# An antibody Fv against an Mth938-like protein

The target was an Mth938-like domain-containing protein from Thermodesulfobacteriota, possibly a single domain of it.

Target sequence: MAHIDDYSFGSMTIDGHAFHEDVTIVRGKAAGGWWRKSGHLAGIQDLKDVVAARPKVLVLGTGSSGLLQIDPALPGLLREQGIELIAQPTPQAVATFNRLAQQSLDVAGAFHLTC

Starting antibody: VH: QVQLKQSGPGLVAPSQSLSITCTVSGFSLTRKPMSWVRQPPGKGLEWLGVIFSYGYEWYNSALKSRLTISKDNSKSQVFLKMNSLQSEDTARYYCASLHHSRGHKDYWGQGTSVTVSA VL: DVLMTQSPLSLPVSLGDQASISCRSSQSLLQGEGYTSLEWYLQKPGQSPKLLIYKVSKRASGVPNRFSGSGSGTDFTLKISRVEAEDLGVYYCFQKLHLPLTFGGGTKLEIK

Folding the sequences together gives this model.
């Protein structure tokens, strides 16, 4: 089960490994290079690996100041797949992800690390 | 084993440009962000900007129009360029690794003293 | 910009004294429960700065246990339980959560 050790502007440490780009955690595995078709908007097309893993919850970090926007259709589309979305500014999303993962909930993460 | 070695200091005429090279040994620039920080004489530290592993740069907005941070991964070098220098830009300029991971150890260059003559 | 205000600007001490340095941020640095990217650096005379404390209260490698950090949200404190000569210099708090990253103005720890 993945644990987020630290977050600061543009940087996240997950299970002792540093990431300096937007990152996902799927089935306990962290990967850099999370890219979105529209750089300021997260939509269902940007989350194919998350949807394929079918977690119970997706925690979405919207940046250090919460400026990443969420496609208004995204919560409903995820719910149709059985996935509940929790979207928060990334500083708060870290705490939420770690808490849910510690409770053994099937949780995935997608985190925007800058603004 | 880690060293951040900076280019030598210089006297700079007003309105000229500053260029500083930070040469890194002991880790790869593909894995760690590199920051620049300056300190005017007798004053505190001012963060100038950072270049991340994939080459994305973020700058202090107060200086953004005059700053360029770049790197050459193959030469293990990070560069600071600042244009249109004035007397208030007189400072010691540091390169630093401030986004520490395991071990929680920061690394700093020795600093480069830059004086902008009146 | 997040303004980091330190007090006092100068802290004269005798060796062996307890010292306490305050840092206040203009915005909350809280990252949910238990996570705050607030750091303390020491710059000894003639040297580059060096990390002392990260995550508010965790000592960096090699830092003696006489250094302790505390605080939450906007108010942070560095304490030195028994000042030694090697502790003299300028202490800076630093936040790296919000762009631009900002240092406090510094607190000079010096002999009375």
């Amino acid at each position: 089960m993945a644990h987020i050790d630290d977050y600061s502007f543009g940087s996240m440490t997950i299970d002792g490994h540093a990431f300096h780009e937007d990152v996902t955690i799927v089935r306990g595995k962290a990967a850099g290079g999370w890219w979105r078709k529209s750089g300021h908007l997260a939509g269902i097309q940007d989350l194919k690996d998350v949807v394929a893993a079918r977690p119970k919850v997706l925690v979405l970090g919207t940046g250090s100041s919460g400026l990443l926007q969420i496609d208004p259709a995204l919560p409903g589309l995820l719910r149709e797949q059985g996935i509940e979305l929790i979207a928060q500014p990334t500083p708060q999303a870290v705490a939420t992800f770690n808490r849910l993962a510690q409770q053994s909930l099937d949780v995935a993460g997608a985190f925007h690390l800058t603004c | 084993q880690v060293q951040l070695k900076q280019s030598g200091p210089g006297l700079v005429a007003p309105s000229q440009s500053l260029s500083i090279t930070c040469t890194v040994s002991g880790f790869s620039l593909t894995r760690k962000p590199m920051s620049w920080v300056r300190q005017p004489p007798g004053k505190g530290l001012e963060w100038l900007g950072v270049i991340f592993s994939y080459g994305y740069e973020w700058y202090n907005s107060a200086l953004k129009s005059r700053l360029t941070i770049s790197k050459d991964n193959s030469k293990s070098q990070v560069f600071l360029k600042m244009n249109s220098l004035q007397s208030e830009d007189t400072a010691r300029y540091y390169c630093a690794s401030l986004h520490h991971s395991r071990g929680h150890k920061d690394y700093w260059g020795q600093g480069t003293s830059v004086t902008v003559s009146a | 910009d997040v303004l980091m205000t330190q007090s006092p600007l100068s802290l004269p001490v005798s060796l062996g004294d307890q010292a306490s340095i305050s840092c206040r941020s203009s915005q909350s640095l809280l990252q949910g429960e238990g996570y705050t990217s607030l750091e303390w650096y020491l710059q000894k005379p003639g040297q580059s700065p060096k990390l002392l404390i990260y995550k508010v209260s965790k000592r960096a490698s090699g830092v003696p246990n006489r250094f302790s950090g505390s605080g939450s949200g906007t108010d942070f404190t560095l304490k030195i339980s028994r000042v030694e000569a090697e502790d003299l210099g300028v202490y800076y708090c630093f936040q790296k959560l919000h762009l631009p990253l900002t240092f406090g103005g510094g607190t000079k720890l010096e002999i009375k």

The site centred on the strands and loops from target H3 to S11, with H20 and E21 on one side. It also included the S64 loop, helical P91 and V94, and the terminal T114 and C115. Numbering is sequential along each chain, with no antibody scheme applied.

Nothing was measured experimentally: all structures and binding effects were computational predictions. Each design was built on and compared with the best so far, called the reference.

## The heavy-chain loops and light-chain K55

Heavy-chain F52H was evaluated first, and the verdict was a large loss of predicted binding. The phenylalanine had rested against target G10 and H20, whereas the variant could not be placed reliably. Glycine leaves its backbone exposed to a flat ring, and the smaller, more polar histidine may have covered that surface poorly.

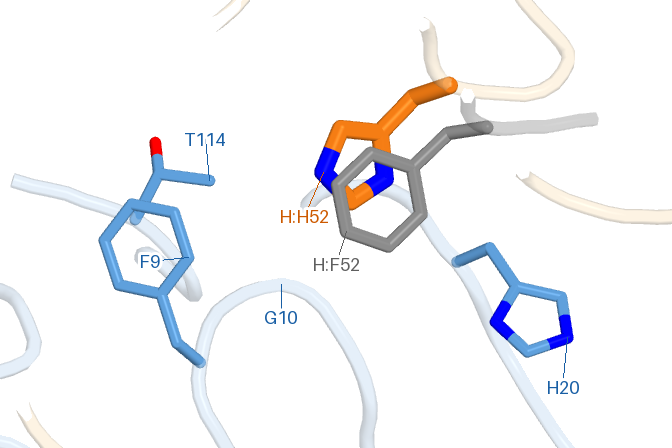
Heavy-chain F52H beside target F9, G10, H20 and T114, with the old side chain gray, the new one orange and target residues blue. Dashes in these pictures mark polar contacts in a single prediction; only those that persist from model to model count as bonds in the text.

The next design combined heavy-chain F52S+R102Y with light-chain K55N, and its predicted binding was far weaker than the reference's. Besides the F52 ring, it removed an arginine hydrogen-bonded to the target G16 backbone and a lysine that bonded to the target D5 backbone and lay against D6. No dependable pose emerged, and the loss could not be assigned to one substitution.

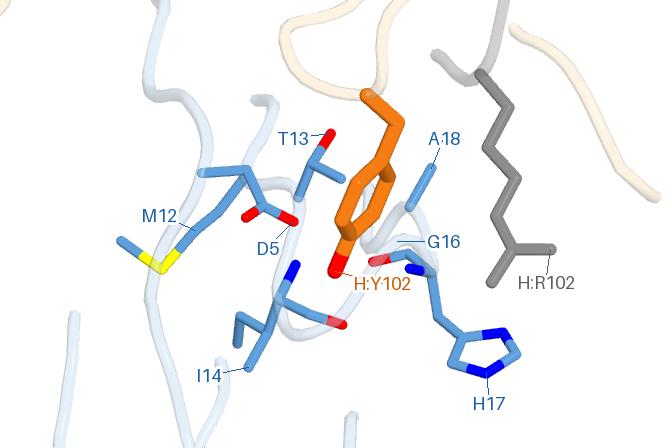
Heavy-chain R102Y laid onto the earlier pose, near target D5, G16, H17 and A18.

Introduced alone, heavy-chain R102Q was a neutral change for predicted binding. The glutamine found no stable partner, so the bond to target G16 disappeared, as did the contact of heavy-chain H99 with target S11. These interactions apparently contributed little, and the reference was retained.

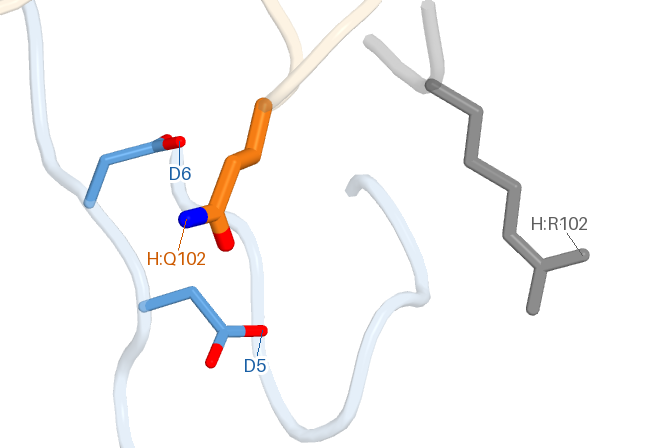
Heavy-chain R102Q near target D5 and D6, with the old binder laid onto the new pose.

With heavy-chain W58V plus light-chain K55H, predicted affinity fell steeply. The tryptophan had spanned target F9, T114 and C115, and the variant's position was too uncertain to read new contacts. Valine may have been too short to cover that patch, but losing the lysine beside acidic target D5 and D6 could also have mattered.

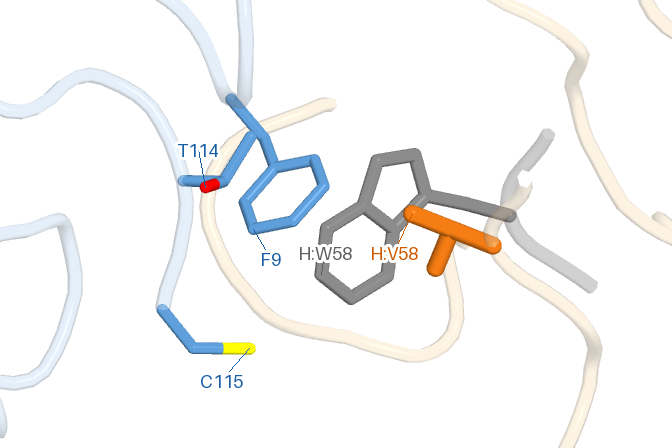
Heavy-chain W58V beside target F9, T114 and C115.

## Both chains around target F9

For light-chain K96N+L99Q, the computed verdict was a loss. In this third light-chain loop, K96 had touched target S8 and formed a backbone-to-backbone hydrogen bond with F9, while L99 lay against F9. The model gave no trustworthy arrangement for the pair. A polar glutamine beside a phenyl ring was a plausible liability, though neither substitution was isolated.

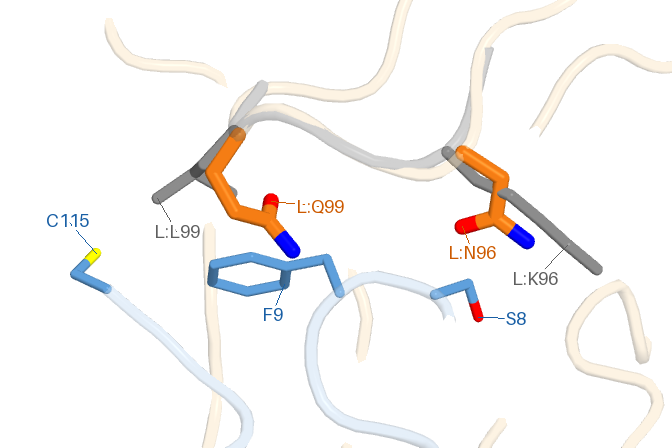
Light-chain K96N+L99Q laid onto the earlier pose, beside target S8, F9 and C115.

Heavy-chain W58H was predicted to bind on par with the reference and was not kept. Histidine still met target F9 and T114 but no longer reached C115. Heavy-chain F52 exchanged its contact with target H20 for one with F9, and heavy-chain H99 gained a hydrogen bond to target S11. A smaller ring therefore seemed sufficient at position 58.

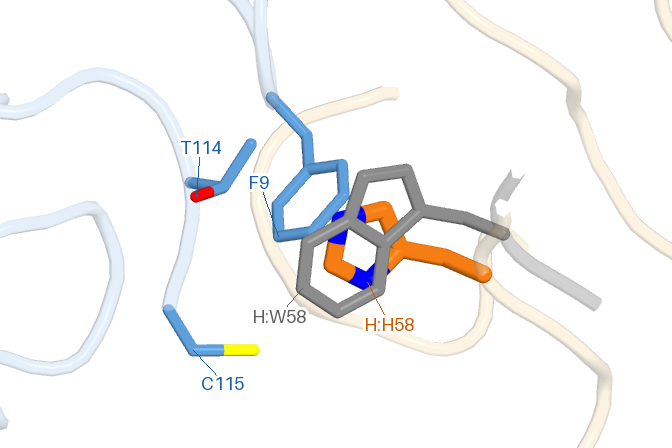
Heavy-chain W58H beside target F9, T114 and C115.

## The first light-chain loop and the H20 side

Heavy-chain S53L together with light-chain Q31I improved predicted binding, and this design became the reference. Where serine had only grazed target H20, leucine settled against it. The glutamine had touched target P91 and hydrogen-bonded to the Y7 backbone; isoleucine gave up that bond and nestled among Y7, P91 and V94.

Light-chain G32 also gained a backbone bond to target P91, while heavy-chain Y54 lost its bond to target E21. Better burial of nonpolar surface probably outweighed the lost bonds, although the two substitutions' shares remained unknown.

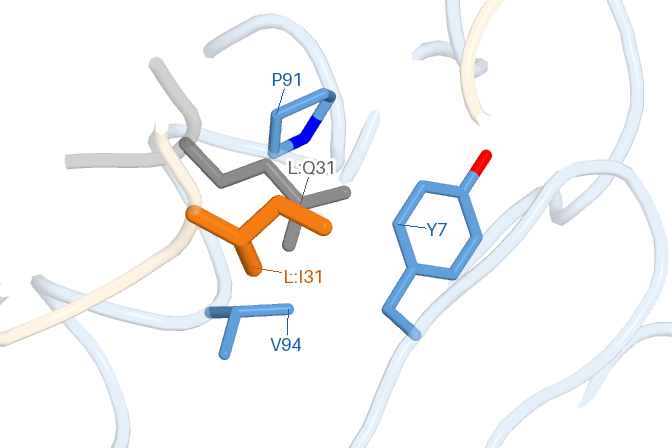
Light-chain Q31I beside target Y7, P91 and V94.

With light-chain Y35R, predicted affinity held steady and the reference stayed. Tyrosine had lain against target D6 and bonded to the Y7 backbone. Arginine instead lay along target D5 and hydrogen-bonded to its backbone and to H3. Heavy-chain hydrogen bonds appeared to target S11, G16 and E21, while one to the F9 backbone vanished. A positive side chain suited this acidic strand, but the exchange brought no evident net benefit.

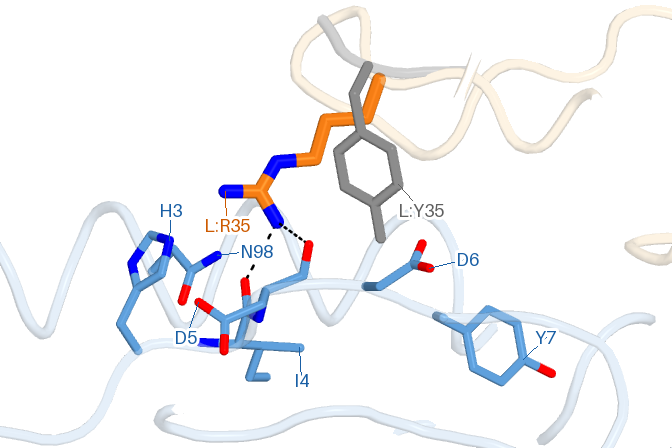
Light-chain Y35R beside target H3, D5, D6 and Y7.

## The surface from target F9 to E21

Heavy-chain F52N+Y54N plus light-chain L101S received a verdict of severe predicted loss. The two rings had covered target G10, H20 and E21, and the leucine had brushed F9. With small polar residues at all three positions, no convincing complex was modelled. Loss of so much packing surface was a likely cause.

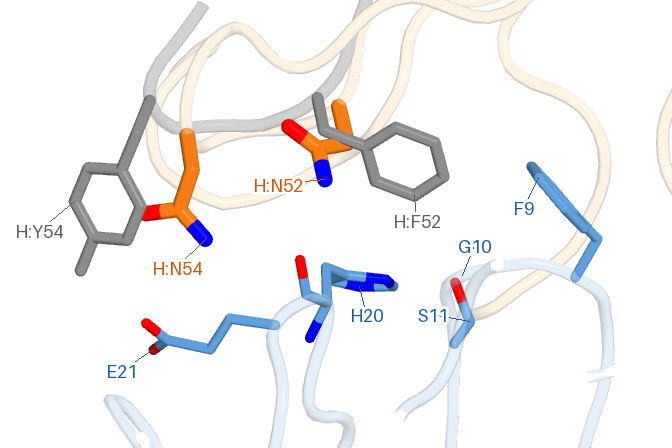
Heavy-chain F52N+Y54N laid onto the earlier pose, beside target F9, G10, H20 and E21.

The design carrying heavy-chain F52H and light-chain E33I was predicted to bind far more weakly than the reference. Position 33 only skimmed target A95 before and after. Histidine kept the contact with target G10 but lost H20. Heavy-chain H99 and light-chain Y35 lost their bonds to the target F9 and Y7 backbones, although heavy-chain Y54 regained its bond to E21. Since F52H alone had already been costly, it was the likelier cause.

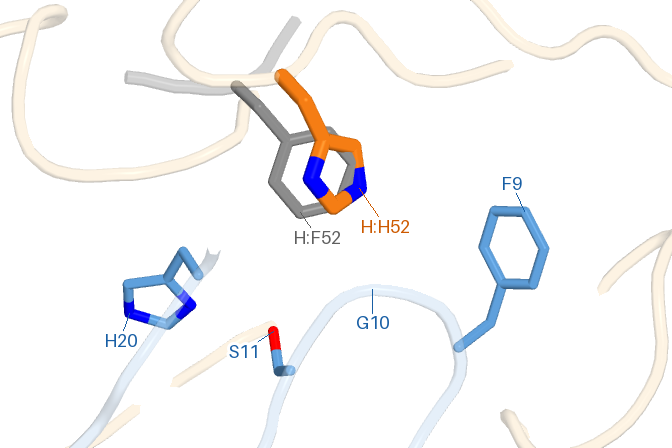
Heavy-chain F52H beside target F9, G10, S11 and H20.

## The third light-chain loop

Light-chain L99I made little difference to predicted binding and was not carried forward. Isoleucine met target F9 as leucine had, suggesting that either hydrophobic shape fitted. The hydrogen bond from heavy-chain Y54 to target E21 reappeared, again without an overall gain.

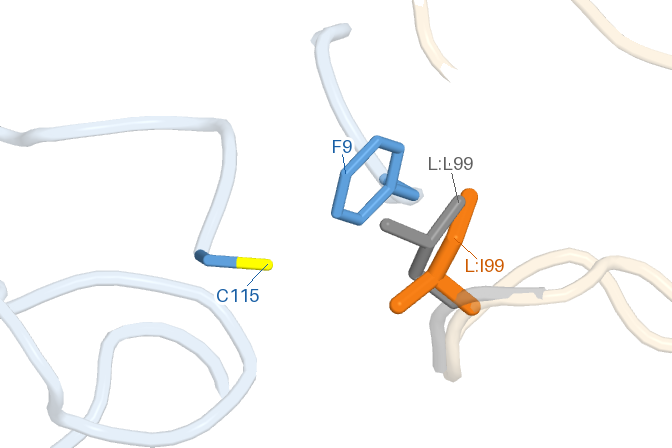
Light-chain L99I beside target F9 and C115.

Light-chain H98Y raised predicted affinity and became part of the reference. Histidine had scarcely reached target S64, whereas tyrosine pressed against it. The longer aromatic side chain probably closed a gap at this loop, and as a lone substitution it could take the credit.

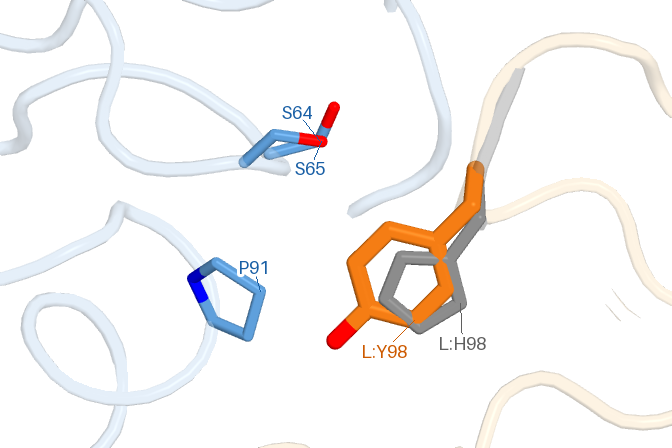
Light-chain H98Y beside target S64, S65 and P91.

## Along the strand from target D5 to F9

Heavy-chain W58F with light-chain Y35R+K96N was judged a predicted gain and became the new reference. Phenylalanine preserved the tryptophan's contacts with target F9, T114 and C115. Arginine again traded contact with target D6 for hydrogen bonds to H3 and the D5 backbone. Asparagine kept the S8 contact and the backbone bond to F9, which needs no particular side chain.

Heavy-chain F52 now reached target T114, and heavy-chain Y54 bonded to E21. No single substitution could be credited, and Y35R had been neutral alone. The tolerance of N96 here did point toward L99Q as the cause of the earlier K96N+L99Q loss.

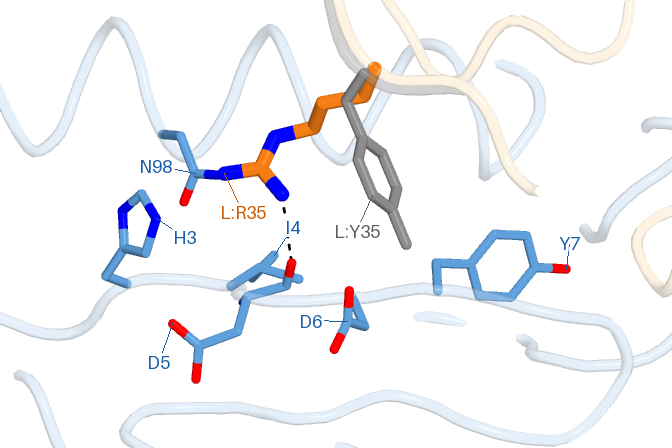
Light-chain Y35R beside target H3, D5, D6 and Y7.

Light-chain K55R+Y98H gave weaker predicted binding than the reference. Arginine reproduced the lysine's contacts with target D5 and D6, but histidine lost hold of S64. Because this reversed a substitution that had helped alone, position 98 was the more probable source of the decline.

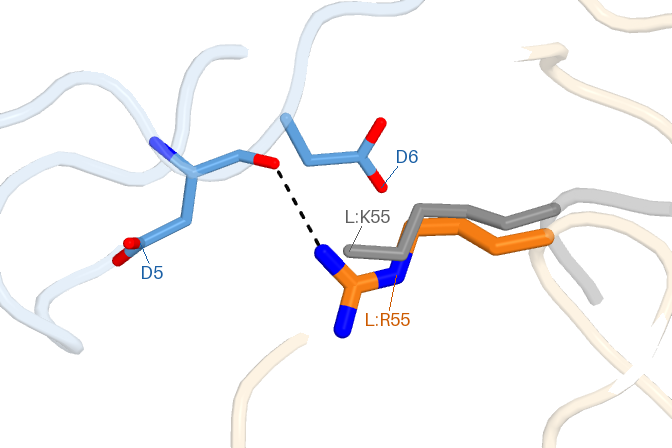
Light-chain K55R beside target D5 and D6.

Light-chain S37E was a major setback for predicted binding. Serine had sat just within reach of target Y7 and S8, while glutamate made no lasting contact. The whole pose shifted, separating heavy-chain F52 from target T114 and light-chain L97 from target P91. The larger, negative side chain may have been crowded out or repelled by target D5 and D6.

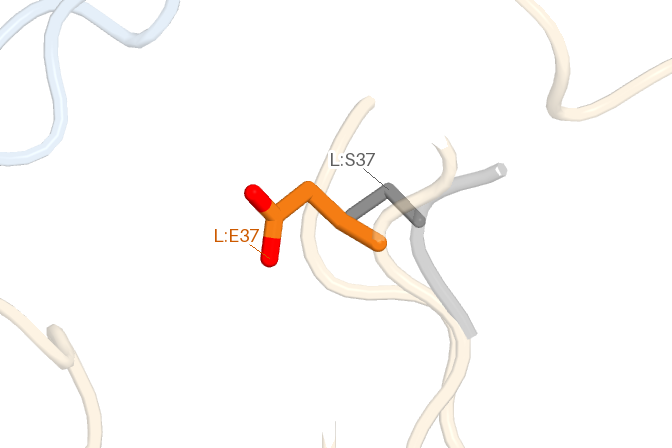
Light-chain S37E, with the old binder laid onto the new pose and no target residue close enough to draw.

## What the target wants from a binder

The best design carried heavy-chain S53L+W58F and light-chain Q31I+Y35R+K96N+H98Y. It was predicted to bind far better than the starting antibody, with a confidently modelled interface.

Final antibody: VH: QVQLKQSGPGLVAPSQSLSITCTVSGFSLTRKPMSWVRQPPGKGLEWLGVIFLYGYEFYNSALKSRLTISKDNSKSQVFLKMNSLQSEDTARYYCASLHHSRGHKDYWGQGTSVTVSA VL: DVLMTQSPLSLPVSLGDQASISCRSSQSLLIGEGRTSLEWYLQKPGQSPKLLIYKVSKRASGVPNRFSGSGSGTDFTLKISRVEAEDLGVYYCFQNLYLPLTFGGGTKLEIK

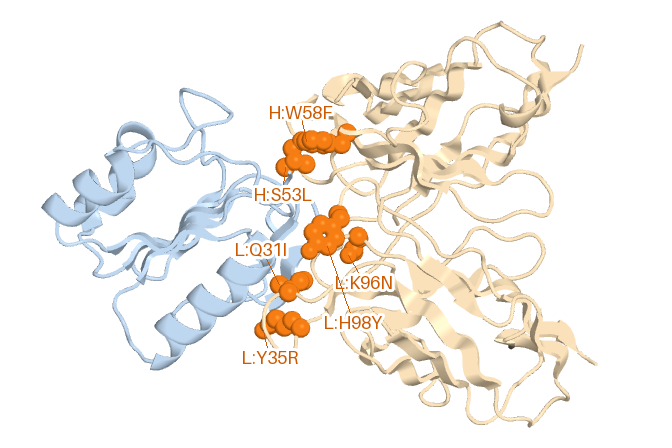
The whole final complex, with the target pale blue, the binder pale orange and side chains that differ from the start as orange spheres.

The predictions favored a largely hydrophobic enclosure around target F9: phenylalanine at heavy-chain 52, a ring at heavy-chain 58, and leucine or isoleucine at light-chain 99. On the flanks, they favored tyrosine at light-chain 98 against target S64 and, tested only as a pair, heavy-chain L53 against target H20 and light-chain I31 against target Y7, P91 and V94.

Along the target's early strand, the best model used backbone hydrogen bonds, with light-chain R35 and K55 at D5 and light-chain N96 and heavy-chain H99 at F9. Extra hydrogen bonds elsewhere did not reliably improve predicted binding, and heavy-chain R102 appeared dispensable.

The predictions argued most clearly against replacing heavy-chain F52, since every design that did so fared far worse, and against glutamate in place of the small light-chain S37. Valine at heavy-chain 58, glutamine at light-chain 99 and uncharged residues at light-chain 55 were also suspect, though each was seen only in combination.